The target was a DUF4926 domain-containing protein from Eubacteriales, possibly a single domain of it. Its site combined acidic side chains with hydrophobic patches, spread over strands and loops.

Target sequence: MYYKQVMLYAVRTPCGEDVIEGEFVGVRTKSGNEYYGILYDVGSEELKVVVVTDSDKEVSIKYSDIESLSPESKDF

Starting nanobody, numbered sequentially like the target: QVQLVETGGGLVQAGGSLRLSCATSGFKVKYYNMGWYRQAPGKERELVASITLRGITDYADSVKGRFTISRDNAKNTISLEMNSLKPDDTAVYYCNIISRRYDYGGNWGQGTQVTVSS

Backbone model:
């Protein structure tokens, strides 16, 4: 057994929930778009979502355009 | 459908080397944090190596400096290079996604047995 400090990239929602890169998210934008996919490449001003219906499609979303972001469960 | 197929295990003398491979389907390893776990008889499965989707690696202290995890996005595989093997490394080795929101239930491969003799 081994415990270790790790550093992970995450986005913190306004409700205080952290969503870590590689987790599934739903994002609704202020412009009315909805994206469901994998949280990817969390940056200082934007993040990417890999759309589940097209696994190679990466969508960049600025934080200023996010209406809501929530984690999603995915059964494998 | 997610599938995980571990290969590369075997019987090796202490001090020897092995390279494990994990073929995955149903997801792209590029977009997930991935890990190698091991389970010895009578013990809980433990994470021994991880690689983030950004390529950052981490290792359990017991294997650090001896094991190297890598990812090949084009082949959709992850690998574990194991050097300077010790009898205490004897276990079944498994690969999987590392996530808080992943149901690990029955979503493991069969694993690959590594046996290190003195």
């Amino acid at each position: 057994m081994y415990y270790k400090q790790v550093m992970l990239y995450a986005v913190r929602t306004p409700c205080g929930e952290d969503v870590i890169e590689g987790e599934f998210v739903g994002v609704r934008t202020k412009s009315g778009n909805e994206y469901y996919g994998i949280l990817y490449d969390v940056g200082s001003e934007e993040l990417k979502v890999v759309v589940v219906t097209d696994s190679d499609k990466e969508v960049s979303i600025k934080y200023s355009d996010i209406e809501s972001l929530s984690p999603e469960s995915k059964d494998f | 459908q997610v599938q995980l197929v571990e290969t590369g295990g075997g019987l090796v003398q202490a001090g020897g080397s092995l390279r494990l491979s994990c073929a995955t389907s149903g997801f792209k390893v590029k977009y997930y944090n991935m890990g190698w776990y091991r389970q010895a008889p009578g013990k809980e499965r433990e994470l021994v190596a991880s690689i983030t989707l950004r390529g950052i690696t981490d290792y359990a202290d017991s294997v650090k400096g001896r094991f190297t995890i890598s990812r090949d996005n084009a082949k959709n595989t992850i690998s574990l290079e194991m050097n300077s093997l010790k009898p205490d490394d004897t276990a079944v080795y498994y690969c999987n996604i590392i996530s808080r929101r992943y149901d690990y239930g029955g979503n493991w491969g069969q694993g690959t047995q590594v046996t290190v003799s003195s």

The nanobody's CDR1 lay against target Ile38, Tyr40 and Val50, its CDR2 by Glu21, and its CDR3 by Glu17, Glu23 and the C-terminal tail. All structures, and all verdicts on whether binding rose, fell or held, were computed rather than measured.

The first trial combined Y31F, R54Y, Y59V and S99G, and was predicted to be very harmful. Binder Tyr31 had hydrogen-bonded to target Glu58, and binder Arg54 had formed salt bridges with target Glu21 and Asp41. The replacements could supply neither that hydroxyl nor that charge, but no reliable pose emerged to confirm a cause.

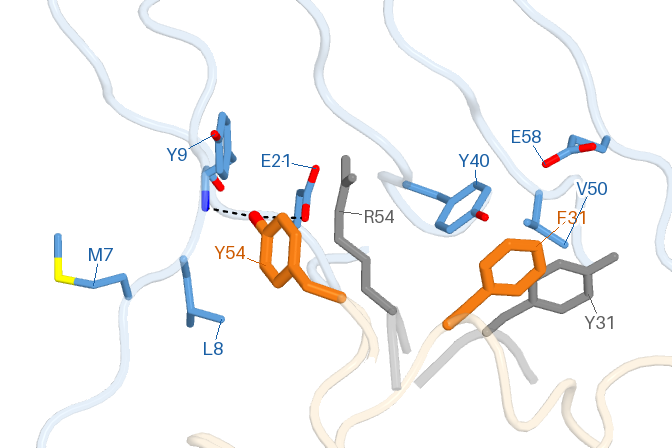
Y31F and R54Y near target Glu21, Tyr40 and Glu58, with old side chains gray, new ones orange and target residues blue. Throughout, dashed lines are the polar contacts of just the one model drawn; the discussion ignores those that don't recur across predictions.

Y32T, R54S, S99A and Y102H together were disfavored by the calculation. They removed the binder's Arg54 charge and the tyrosines that had touched target Phe24, Ile38 and Phe76. The pose was again uncertain, and the starting sequence remained the working design.

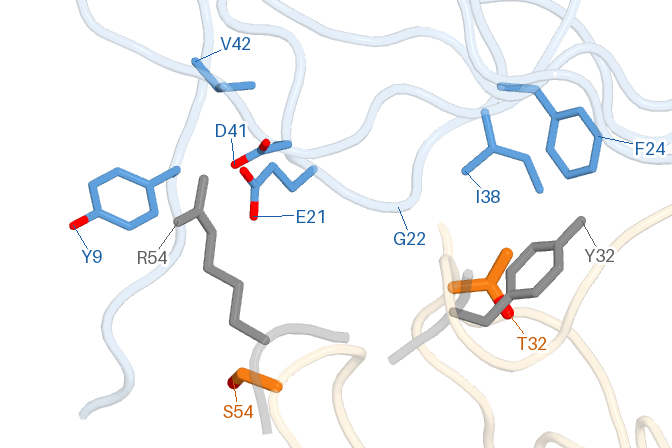
Y32T and R54S near target Glu21, Phe24, Ile38 and Asp41.

F27L with S99Y was predicted to be helpful, and both were carried forward. Binder position 27 made no lasting contact either way. In CDR3, Ser99 had only grazed target Glu23, whereas tyrosine reached target Val6 and Leu8, and binder Arg100 gained a salt bridge to target Asp75. These additions may have explained the gain, though neither mutation was tested alone.

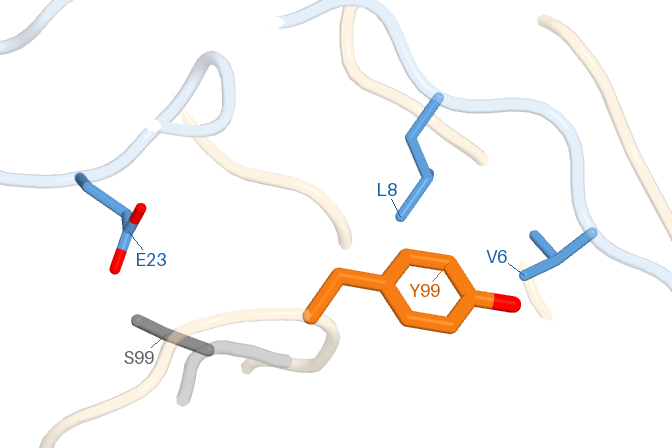
S99Y near target Val6, Leu8 and Glu23.

The calculation disfavored the next set, Y31F, Y32K, D58A and R100K. Binder Lys32 traded contact with target Ile38 for a hydrogen bond to the Gly22 backbone. The other mutations lost the hydrogen bond to target Glu58 and the salt bridges to target Lys4 and Asp75, plausibly a poor exchange.

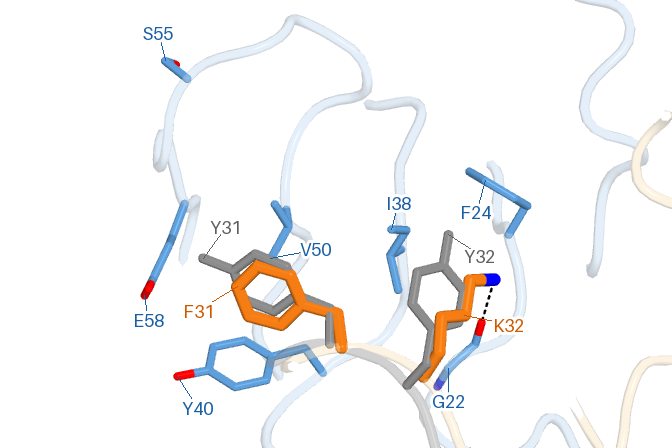
Y31F and Y32K near target Gly22, Ile38, Tyr40 and Glu58.

G26P and Y32L, both in CDR1, were favored and joined the working design. Proline met target Phe76, which glycine had not steadily touched. Binder Leu32 gave up the tyrosine's contact with target Ile38, but binder Leu27 took it over. Proline restricts the backbone, so a stiffer, repacked loop was one possible explanation.

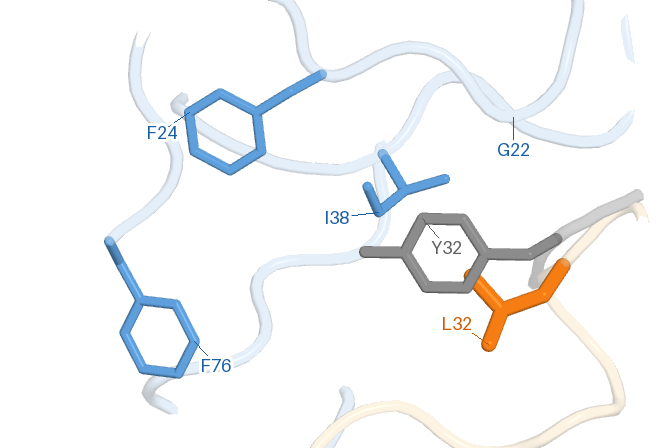
Y32L near target Phe24, Ile38 and Phe76.

On its own, L53N was predicted to be helpful and was kept. This CDR2 leucine had rested against target Glu21 and Tyr40; asparagine instead hydrogen-bonded to Glu21. An amide can donate a hydrogen bond to a carboxylate, which probably made it the more suitable neighbor.

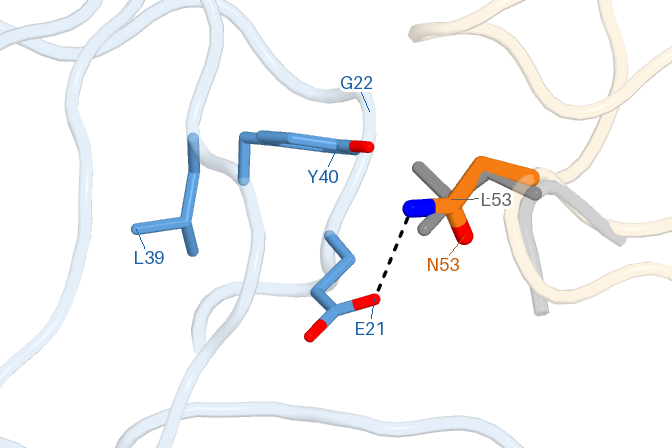
L53N near target Glu21 and Tyr40.

Pairing Y31F with R101Y was strongly disfavored. Binder Phe31 kept its hydrophobic contacts but could not hydrogen-bond to target Glu58. In CDR3, Arg101 had formed salt bridges with target Glu17 and Glu23, whereas tyrosine touched only Pro71 and Ser73. The pose shifted, and binder Lys30 lost its salt bridge to target Glu58.

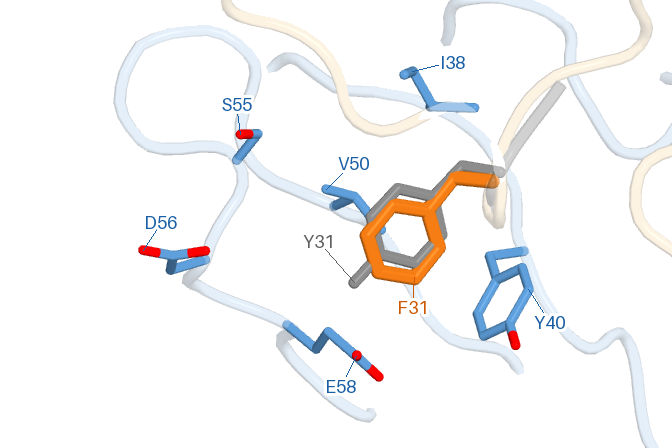
Y31F near target Ile38, Tyr40, Val50 and Glu58.

Y31F with Y99S was also predicted to be very harmful. Binder positions 30 and 31 again lost their polar links to target Glu58. Serine gave up the tyrosine's contact with target Leu8 and only brushed Glu23, apparently offering little in return.

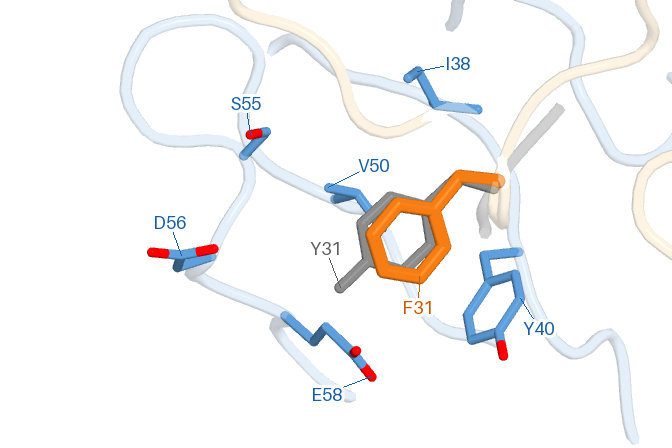
Y31F beside target Tyr40, Val50, Asp56 and Glu58.

The CDR3 mutations Y102F and Y104L were disfavored. Binder Tyr102 had lain along target Pro71 to Ser73, while Tyr104 had covered Ser73 to Asp75 and hydrogen-bonded to the Glu72 backbone. Phenylalanine retained only Ser73 and leucine made no stable contact, suggesting a looser hold on the tail.

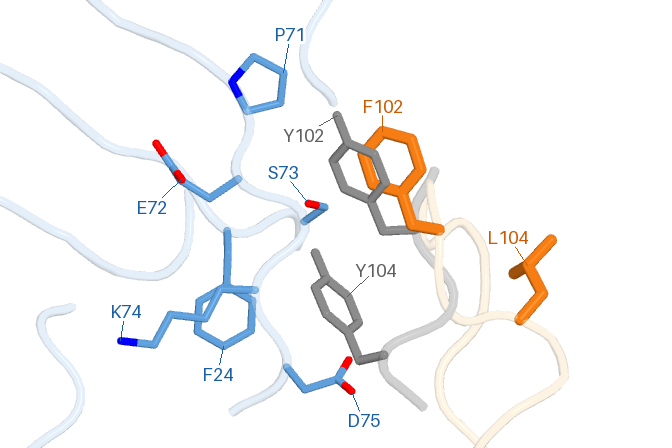
Y102F and Y104L beside target residues Pro71 to Asp75.

A trial of Y31F, L32F, Y102R and Y104V was predicted to do great harm. The larger ring at binder position 32 reached target Phe24 and Ile38, but neither CDR3 replacement held the tail, and the links to target Glu58 disappeared. The new contacts seemingly could not offset these losses.

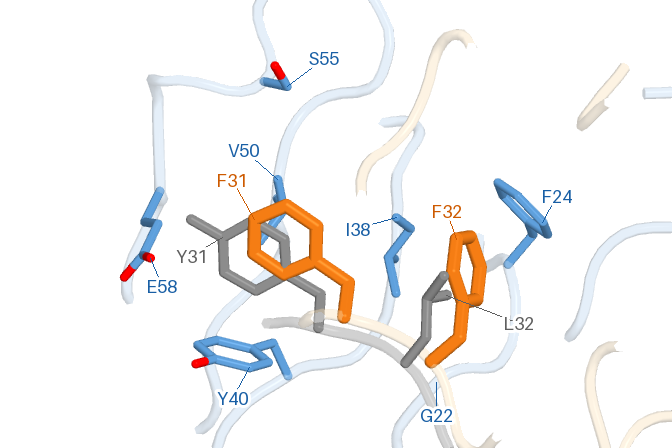
Y31F and L32F near target Phe24, Ile38, Tyr40 and Val50.

The calculation strongly disfavored Y31D with Y104S, and yielded no dependable pose. Both mutations removed binder rings that had covered target surface. Aspartate would also have brought a negative charge to a hydrophobic patch beside target Glu58, a likely mismatch.

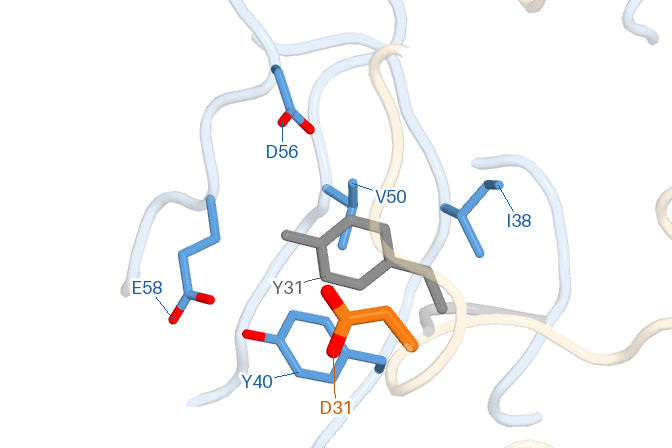
Y31D near target Ile38, Tyr40, Val50 and Glu58.

Y31F, I98L, Y99S and R101Y together were predicted to be helpful, and all entered the working design. Binder Phe31 stayed against target Ile38, Tyr40 and Val50, while position 98 remained out of steady contact. Binder Ser99 now hydrogen-bonded to target Glu23. Binder Tyr101 replaced the arginine's salt bridges with a hydrogen bond to target Glu17, laying its ring against Glu17, Glu23 and Pro71. Y99S and R101Y had each been disfavored alongside Y31F, so they may have depended on each other, although I98L could also have contributed.

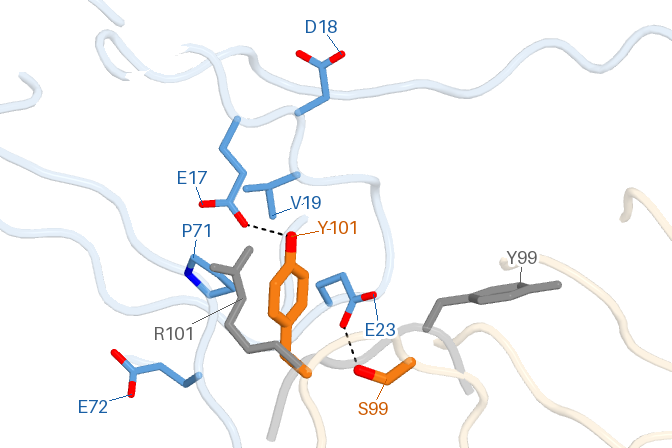
R101Y and Y99S near target Glu17, Glu23 and Pro71, with the old binder laid onto the new pose.

K28N with F31D was predicted to be very harmful. Asparagine lost the binder lysine's salt bridge to target Asp56. Aspartate still touched target Ile38 and Val50 but no longer Tyr40. Both mutations made CDR1 more negative opposite an acidic surface, which probably counted against them.

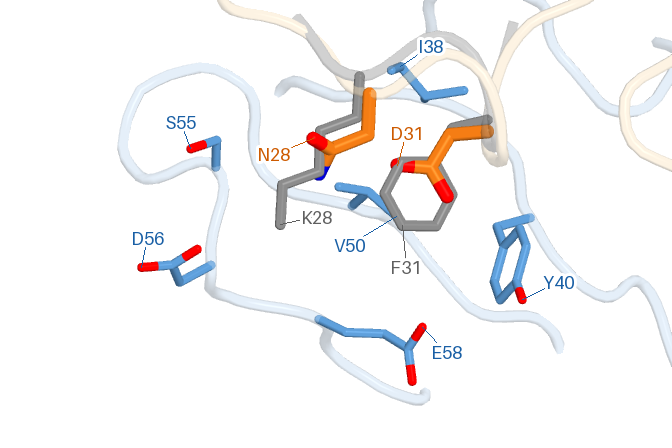
F31D and K28N near target Ile38, Tyr40, Val50 and Asp56.

The single reversion Y101R was strongly disfavored. Arginine did not recover its earlier salt bridges and touched only target Pro71, leaving the tyrosine's contacts with Glu17 and Glu23 unreplaced. Complementary charge was evidently not enough in this version of the loop.

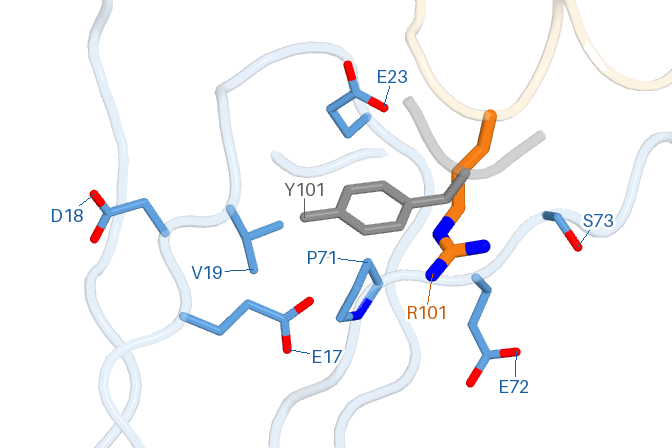
Y101R near target Glu17, Glu23 and Pro71.

Another reversion, F31Y, was predicted to be harmless, leaving the outcome about the same, and was not adopted. The hydroxyl restored the hydrogen bond to target Glu58, while either ring covered Ile38, Tyr40 and Val50. The ring therefore appeared to matter more than the bond.

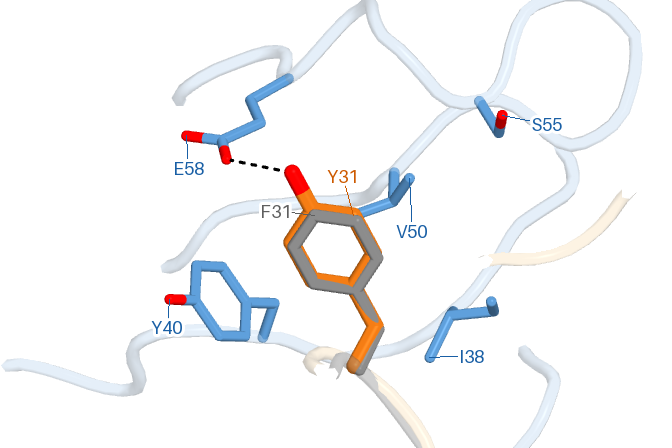
F31Y near target Ile38, Tyr40, Val50 and Glu58.

For Y101L, the prediction was severe harm. Leucine preserved contact with target Glu23 and Pro71 but lost Glu17 entirely. Like the arginine reversion, this suggested that reaching Glu17 was an important part of the tyrosine's role.

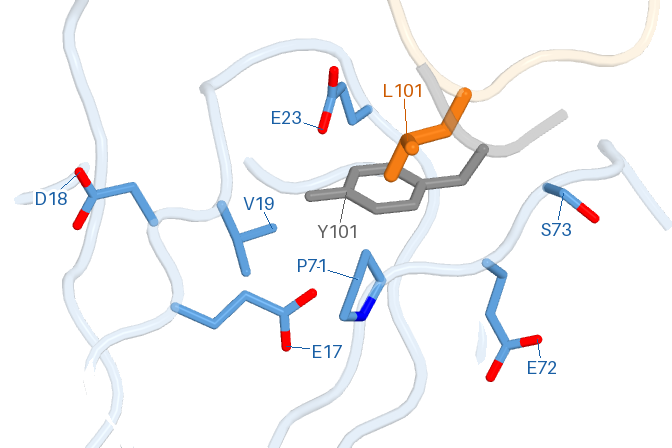
Y101L near target Glu17, Glu23 and Pro71.

N53S with S99R was strongly disfavored. Serine at binder position 53 touched target Tyr40 but lost the hydrogen bond to Glu21. Arginine at 99 leaned on target Phe24 instead of bonding to Glu23. The pose shifted, and the blame could not be divided between the mutations.

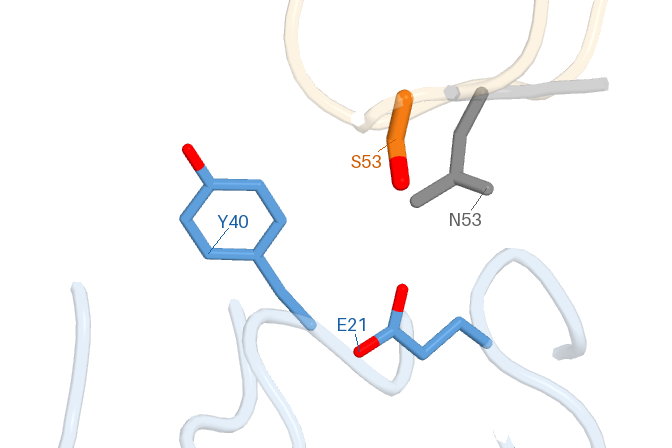
N53S near target Glu21 and Tyr40.

The best design overall came from the twelfth trial. It carried G26P, F27L, Y31F, Y32L, L53N, I98L and R101Y, with Ser99 restored, and was greatly favored over the start, with a confidently modelled interface.

Final sequence: QVQLVETGGGLVQAGGSLRLSCATSPLKVKFLNMGWYRQAPGKERELVASITNRGITDYADSVKGRFTISRDNAKNTISLEMNSLKPDDTAVYYCNILSRYYDYGGNWGQGTQVTVSS

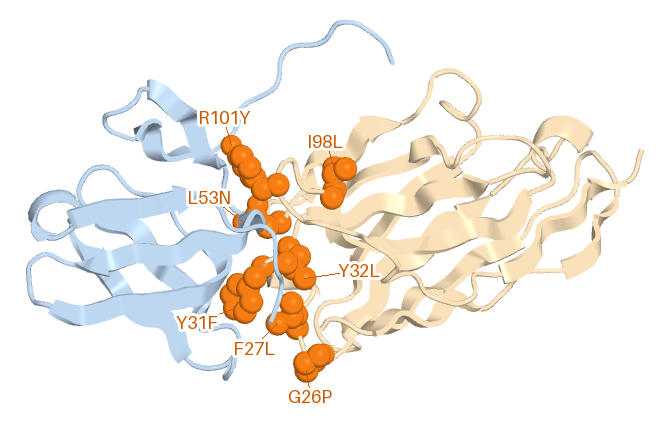
The whole final complex, with the target pale blue, the binder pale orange and side chains that differ from the start as orange spheres.

Against this target, the predictions favored an aromatic ring at binder position 31, either phenylalanine or tyrosine, over target Ile38, Tyr40 and Val50, flanked by leucines at 27 and 32. The target's glutamates suited well-placed neutral hydrogen-bond donors: binder Asn53 for Glu21, Ser99 for Glu23 and, in the company of that serine, Tyr101 for Glu17. Binder Lys28, Arg54 and Asp58 supplied salt bridges to target Asp56, Glu21 and Lys4, and Tyr102 lay along the target's tail, though none was tested alone. The predictions argued against aspartate at binder position 31, arginine or leucine at 101 in the final loop, and replacing the tyrosines at 102 and 104 together. Despite the acidic surface, they rewarded positive charge only in some settings, and CDR3 mutations were best judged in combination.